The target was the FKBP-type peptidyl-prolyl cis-trans isomerase SlyD from Thiohalophilus.

Target sequence: MAEERVEKNRIVTFVYTITDESGEVLEQSDIPHDYVHDQDERMFPKVIRALEGHQVGDVVKVTLTPEEGFGQYDPGLTFSDALKNVPREYQRLGAEATFQDAAGESVTMRVSRIEDGRIEFDGNPPFVGKTVVFIINIIGIRDASGQGSGTGQPVGDPAQKRTLN

Starting minibinder, 80 residues: MERLILDIEFENVIVYVYRDEDGEYYADIYVREGDDDDDDENARWRMRRVKITKAQVMLFFILEYNEDNILLLVYKLLNQ

This is the structural model for those sequences.
């Protein structure tokens, strides 16, 4: 059988790791993601281009600046307090805490800095404002017409909006 | 005529991402109201529609299985 490669109209299944420029892991997923190559509006063009022509088992690295990828950091979404005012279970980098804002909405923030008796929480989404390395492991490739060599379903299945009661 | 491109559902947050005929992206963000029980049949949701960028669509897609990261993204969108 001809070896399948990433090309237009094929469904690509991948898992990923995202690191910063030093190689520190920022996010990792073992849960497979599917996209339709060249058609999928959910994927960055730089990532789509980097995956073209690759095959199952390939690992592809793509560097994204904030402008190419996840956008700018908003320093207005940070909050700091004296370390003594924060429960001990949150006194570590990466700890997550849920707060209520002035409107009564629940907000989740992540400890971003502990220094000089102060702790900073950050409500920015992950990777925002950073240059990141997106490391993609291709684990499946199949035709979008539903006759591929693997399992999966076409991405972008047209469904109307859902209504909640 | 909008087309649904992402469907992200967690117990306390639901996000539907749409693309309209003009190529604009929207997130319909549902946040569960109150500190009530697990009664999904009677759950009350507050919905907000936010116009989003392609970068934000990618964030929703990549992070769709991680509730904590989805909550961070939702927080940013609802406070702009």
């Amino acid at each position: 059988m001809a070896e399948e490669r990433v090309e237009k109209n094929r469904i690509v299944t991948f898992v990923y790791t995202i690191t910063d420029e030093s190689g520190e892991v920022l996010e990792q997923s073992d849960i497979p993601h599917d996209y339709v190559h060249d058609q999928d509006e959910r994927m960055f063009p730089k990532v789509i281009r980097a995956l073209e022509g690759h095959q199952v088992g390939d690992v592809v690295k793509v560097t994204l600046t904030p402008e190419e990828g996840f956008g700018q950091y908003d320093p207005g979404l940070t909050f700091s307090d004296a370390l003594k005012n924060v429960p001990r279970e949150y006194q570590r980098l990466g700890a997550e805490a849920t707060f209520q804002d002035a409107a009564g909405e629940s907000v989740t923030m992540r400890v971003s800095r502990i220094e000089d008796g102060r702790i900073e929480f950050d409500g920015n989404p992950p990777f925002v404002g950073k240059t990141v390395v997106f490391i993609i492991n291709i684990i499946g490739i199949r035709d979008a017409s539903g006759q591929g060599s693997g399992t999966g379903q076409p991405v972008g299945d047209p469904a109307q909006k859902r209504t909640l009661n | 005529m909008e087309r649904l491109i992402l469907d992200i559902e967690f117990e306390n947050v639901i996000v539907y991402v749409y693309r309209d005929e003009d190529g604009e992206y929207y997130a319909d963000i549902y946040v569960r109201e109150g500190d009530d029980d697990d009664d999904d049949e009677n759950a009350r949701w507050r919905m907000r529609r936010v116009k989003i960028t392609k970068a934000q669509v990618m964030l929703f897609f990549i992070l769709e299985y991680n509730e904590d990261n989805i909550l961070l993204l939702v927080y940013k969108l609802l406070n702009q």

Every structure and effect described here came from a computer prediction rather than a measurement.

## Trial 1: D7A and E64Q

Together, D7A and E64Q had no predicted effect on binding to SlyD. Binder position 7 made no lasting contact as either aspartate or alanine, and loop position 64 only grazed the target's His33 before and after. The binder's Asn66 lost its hydrogen bond to target Glu27 at no apparent net cost. The starting design remained the incumbent, the best design so far.

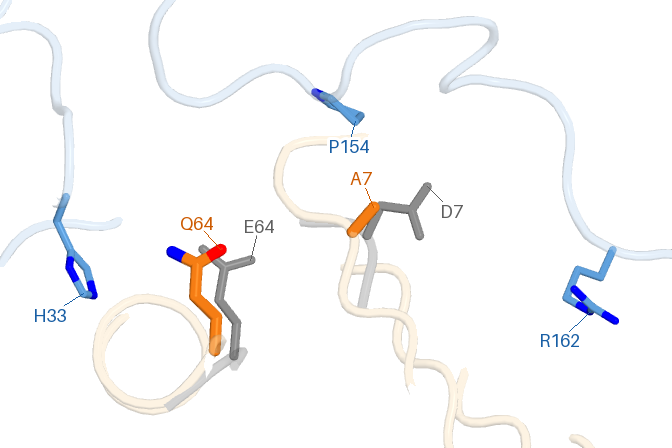
D7A and E64Q, with old side chains in gray, new ones in orange, and target residues His33, Pro154 and Arg162 in blue. In every panel, a dashed line is a polar contact in that particular model; a bond that most other predictions lack is treated as absent in the text.

## Trial 2: I62T

For the I62T variant, predicted binding deteriorated sharply. Ile62, in the binder's first helix, had nestled against the target's Phe14, Tyr16 and Phe134, while its backbone hydrogen-bonded to target Tyr16 and His33. The variant could not be placed reliably on SlyD. Threonine is smaller and carries a hydroxyl, so it probably suited this aromatic pocket poorly. Ile62 stayed.

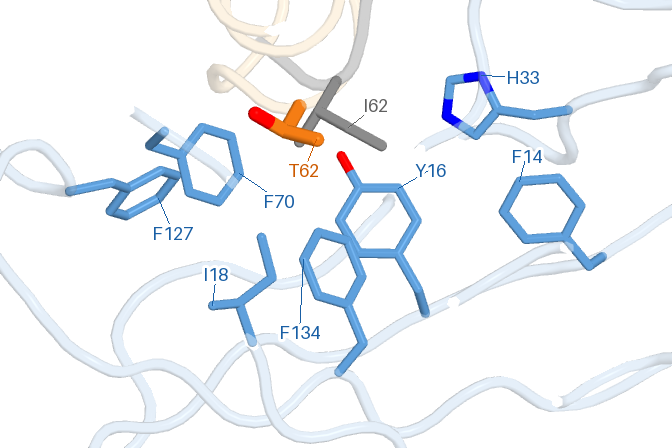
I62T among target residues including Phe14, Tyr16, His33 and Phe134.

## Trial 3: E2L and L59D

By the model's reckoning, the variant with E2L and L59D was a far weaker binder than the incumbent, and its position on the target was uncertain. The binder's Glu2 had made no consistent contact, whereas Leu59, in the first helix, had rested against target Phe70 and Phe127. Burying a charge beside those rings was a plausible cause, though this trial could not separate the two mutations. Both were dropped.

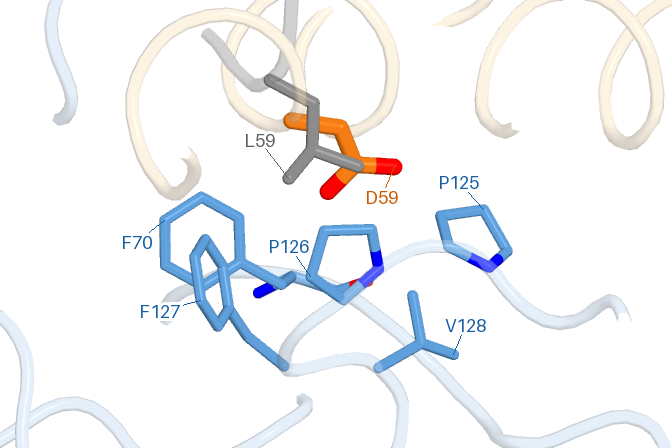
L59D laid onto the earlier design's pose, with target Phe70, Pro125, Pro126 and Phe127.

## Trial 4: Y16W

Y16W was neutral for modelled binding. The binder's Tyr16, on the second strand, had no regular partner, while the larger tryptophan reached Lys161, Arg162 and Leu164 near the target's C-terminus. The added contact brought no evident benefit, and the incumbent stood.

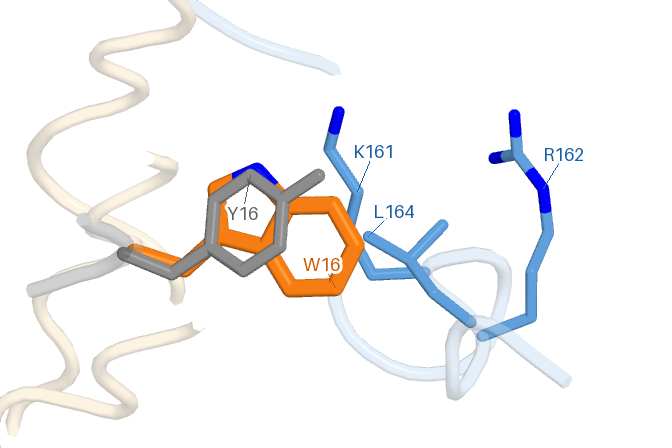
Y16W with target residues Lys161, Arg162 and Leu164.

## Trial 5: L4F

With L4F, binding was predicted to persist unchanged. Neither leucine nor phenylalanine at this first-strand position engaged SlyD consistently. Elsewhere, binder Ile5 gained contact with target Arg42, and binder Tyr25 formed a hydrogen bond to target Glu41, but these adjustments gave no clear advantage. The mutation was not kept.

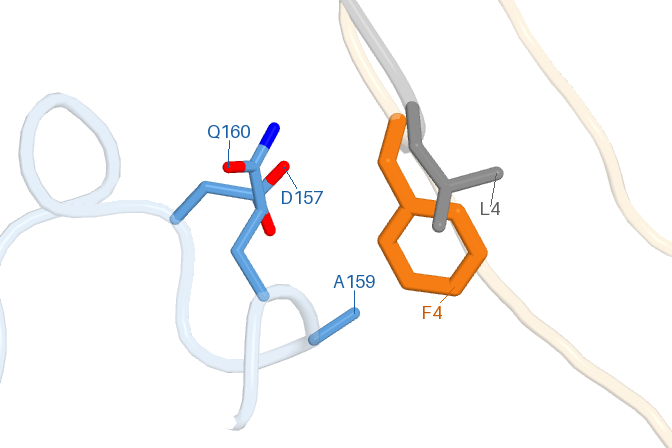
L4F with target residues Asp157, Ala159 and Gln160.

## Trial 6: A55Q

The model judged the A55Q variant a stronger binder than the incumbent. Ala55, in the binder's first helix, had only brushed the target's Phe44 and Gly69. Glutamine lay against Gly69 and hydrogen-bonded to the target backbone at Pro66, Glu67 and Gly69. Its longer, amide-tipped side chain probably helped by reaching polar groups that a methyl could not engage.

Nearby packing also changed: binder Met58 and Ile62 picked up target Pro45 and Phe44, respectively, while a few contacts lapsed, including binder Leu59 with target Phe127. This variant became the incumbent.

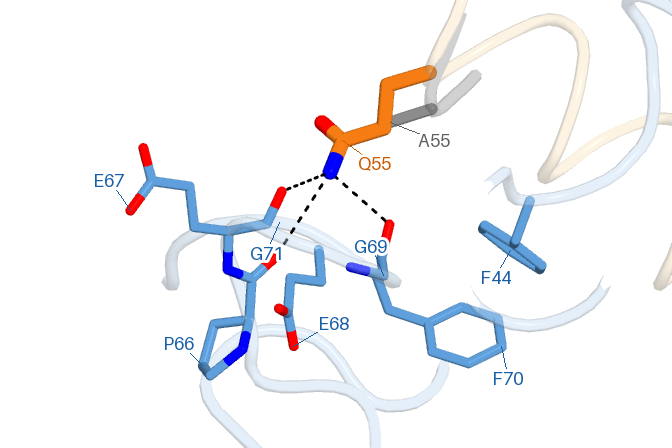
A55Q with target residues including Phe44, Pro66, Glu67 and Gly69.

## Trial 7: Y18L

Y18L made no appreciable difference to computed binding. On the binder's second strand, Tyr18 had leaned on the target's Pro158 and Arg162, and leucine met target Val155 instead. One contact patch on SlyD's C-terminal stretch seemed about as useful as another. The incumbent kept its tyrosine.

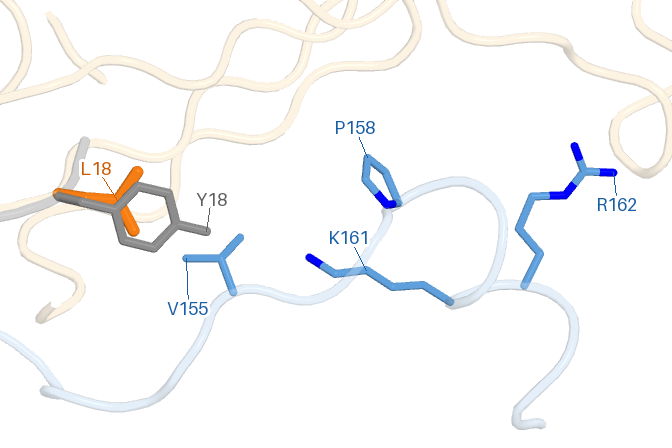
Y18L with target residues Val155, Pro158, Lys161 and Arg162.

## Trial 8: I5L and N79R

For the variant carrying I5L and N79R, binding was expected to stay about the same. In the binder's first strand, Leu5 preserved isoleucine's contact with target Glu41 and its backbone hydrogen bond to target Arg42, and added packing against Arg42 and Thr151. In the second helix, Asn79 had scarcely reached target Asp101, while arginine settled against target Val107 without forming a salt bridge. Neither mutation was carried forward from this trial.

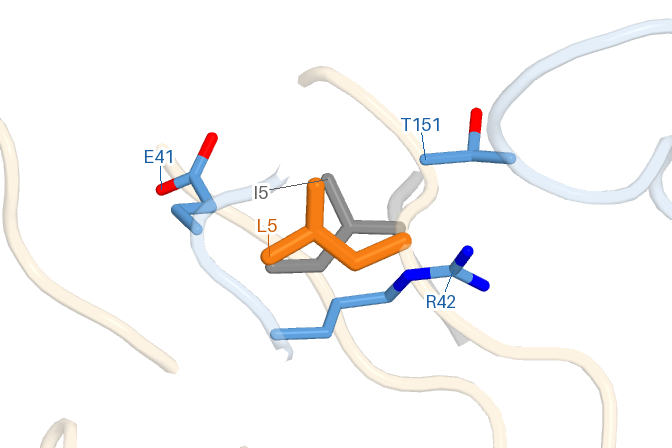
I5L with target residues Glu41, Arg42 and Thr151.

## Trial 9: L59Q

The L59Q variant was predicted to be a much weaker binder than the incumbent. Binder Leu59 had sat against the target's Phe70, and with glutamine there, no dependable bound arrangement emerged. Unlike trial 3, this trial isolated position 59, and it showed that even an uncharged polar replacement was costly. The likely reading of both results was that Phe70 needed a hydrophobic partner. Leucine was retained.

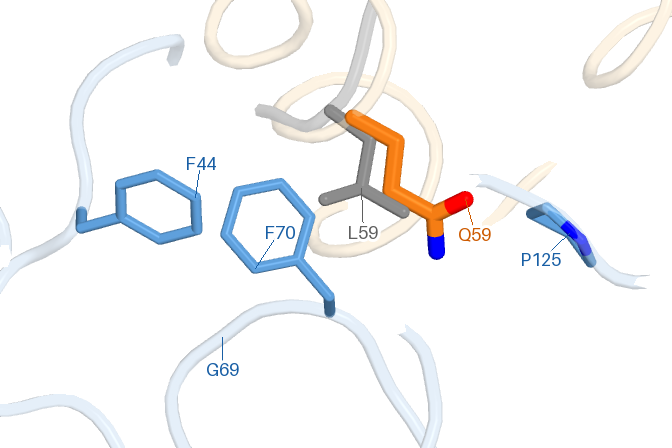
L59Q laid onto the earlier design's pose, with target Phe44, Gly69, Phe70 and Pro125.

## Trial 10: E33I and N66S

E33I and N66S, both in binder loops, were jointly favorable for predicted binding. Glu33 had lacked a stable contact, but isoleucine touched the target's Gly104. Next to it, binder Val31 gained contacts with target Glu105 and Ser106, and binder Arg32 formed a backbone-to-backbone hydrogen bond with Ser106. At position 66, the shorter serine gave up asparagine's hydrogen bond to target Glu27.

Removing a negative charge near Glu105 may have let the chains draw closer, but neither mutation was tested alone. Both entered the new incumbent.

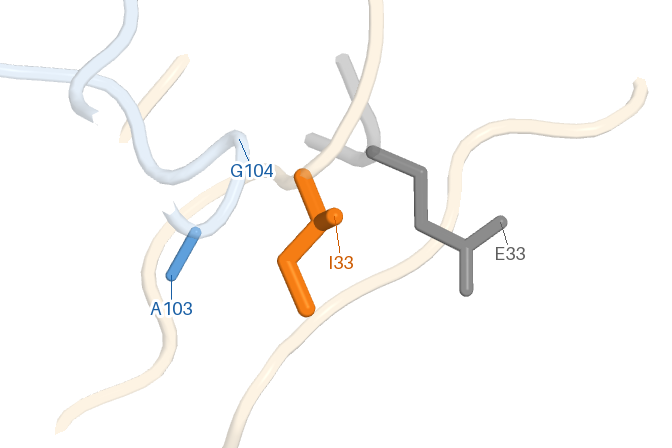
E33I with target residues Ala103 and Gly104.

## Trial 11: D7E and M58Q

With D7E and M58Q, modelled binding held steady. Binder position 7 lost only a glancing contact with target Lys161. In the first helix, Met58 had lain along the target's Arg42, Met43, Phe44 and Pro45. Glutamine kept all but Pro45 and added hydrogen bonds to the target backbone at Glu41 and Met43.

Its similar length may have let it stand in for methionine, with any gain offset by losses such as the bond from binder Gln55 to target Pro66. The incumbent was unchanged.

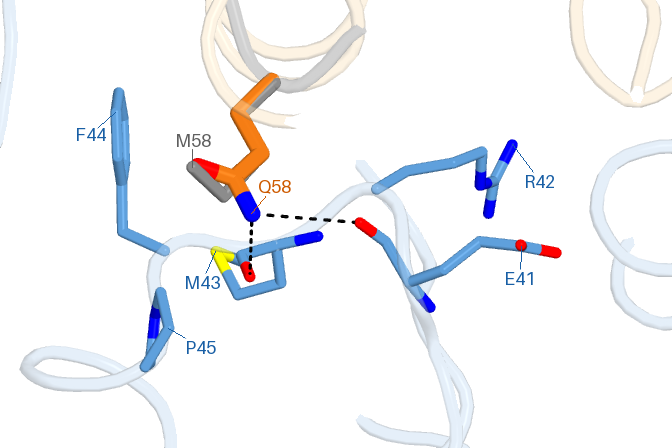
M58Q with the target stretch from Glu41 to Pro45.

## Trial 12: N69Y and N79R

By the model's estimate, N69Y with N79R made a stronger binder than the incumbent. Both sat in the binder's second helix. Asn69 had hydrogen-bonded to target Glu27 and touched target Pro126. Tyrosine kept a bond to Glu27 while packing against that residue and the target's Pro125 and Phe127. Asn79 had just skimmed target Leu77, whereas arginine formed a salt bridge with target Asp74.

A ring with a polar tip plausibly suited the mixed surface at one site, and a positive charge the acid at the other. Arg79 had lacked this partner in trial 8, so either mutation or both could have helped. The pair was carried forward, even though binder Val31 and Arg32 lost the contacts gained in trial 10.

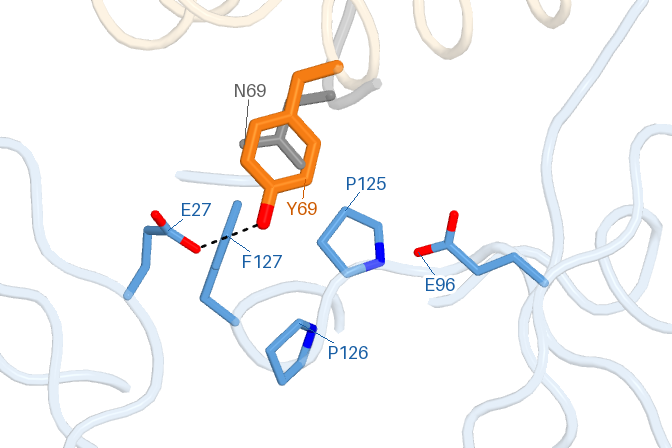
N69Y with target residues including Glu27, Pro125, Pro126 and Phe127.

## Trial 13: V31I and Y65H

V31I and Y65H had no clear effect on computed binding. Position 31, on the binder's third strand, remained at the fringe of target Glu105. In the loop after the first helix, histidine reproduced tyrosine's contacts with the target's Ile31 and His33, suggesting that a smaller ring could do the same job. Neither mutation was adopted.

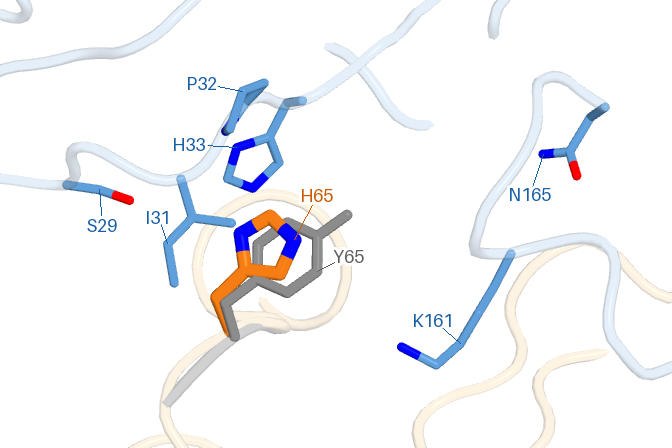
Y65H with target residues including Ile31, Pro32 and His33.

## Trial 14: V31I and M58N

For the variant with V31I and M58N, binding was predicted to deteriorate. The binder's new Ile31 pressed against target Glu105, which valine had only grazed. Binder Asn58 hydrogen-bonded to the target backbone at Glu41, Arg42 and Met43, but of methionine's packing partners it kept only Phe44. The binder shifted, losing the backbone hydrogen bond from its Ile5 to target Arg42, along with the contacts of its Ile62 and Leu63 with target Met43 and Phe127, respectively.

Asparagine may have been too short to fill the space that methionine and glutamine spanned. V31I had been tolerated in trial 13, which fitted that idea without isolating the cause. The variant was discarded.

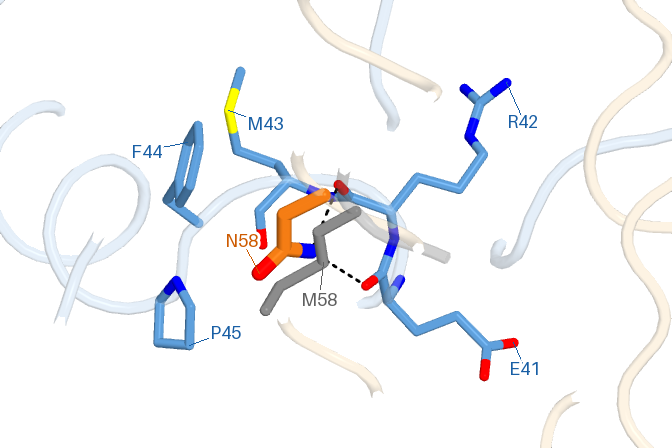
M58N with target residues Glu41, Arg42, Met43, Phe44 and Pro45.

## Trial 15: V57L

The model rated the V57L variant about as good a binder as the incumbent. Val57, in the binder's first helix, had touched the target's Arg42, and leucine extended that contact to Glu41. A little more hydrocarbon against these charged residues apparently added little, and valine stayed.

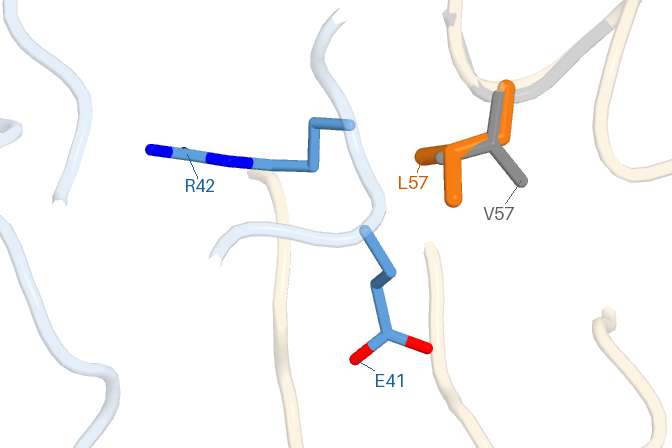
V57L with target residues Glu41 and Arg42.

## The final design

The best design overall came from trial 12 and carried E33I, A55Q, N66S, N69Y and N79R. Its predicted binding was far better than the starting design's, and its interface was modelled with confidence.

Final sequence: MERLILDIEFENVIVYVYRDEDGEYYADIYVRIGDDDDDDENARWRMRRVKITKQQVMLFFILEYSEDYILLLVYKLLRQ

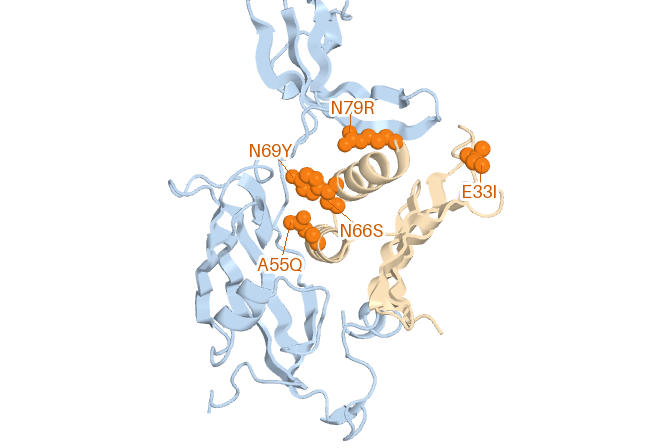
The whole final complex, with the target in pale blue, the binder in pale orange, and side chains that differ from the start as orange spheres.

## What SlyD wanted from a binder

The predictions favored a hydrophobic core on the binder's first helix, with Leu59 against target Phe70 and Ile62 among target Tyr16, Met43, Phe44, Phe70 and Phe134. Beside that core, they favored side chains with reach: glutamine at binder position 55 to bond with the target backbone at Pro66, Glu67 and Gly69, and methionine, or apparently glutamine, at position 58 to lie along target Arg42 to Phe44.

On the second helix, they favored the combination of Tyr69, which paired aromatic packing with a hydrogen bond to target Glu27, and Arg79, opposite target Asp74. The binder's loop residues Ile33 and Ser66 were likewise supported only as a pair.

Extra contacts with SlyD's C-terminal stretch, or more hydrophobic packing against its Glu41 and Arg42, offered little predicted gain. The changes to avoid were polar or charged side chains at binder position 59, a small polar one at 62 and, less certainly, a shortened one at 58.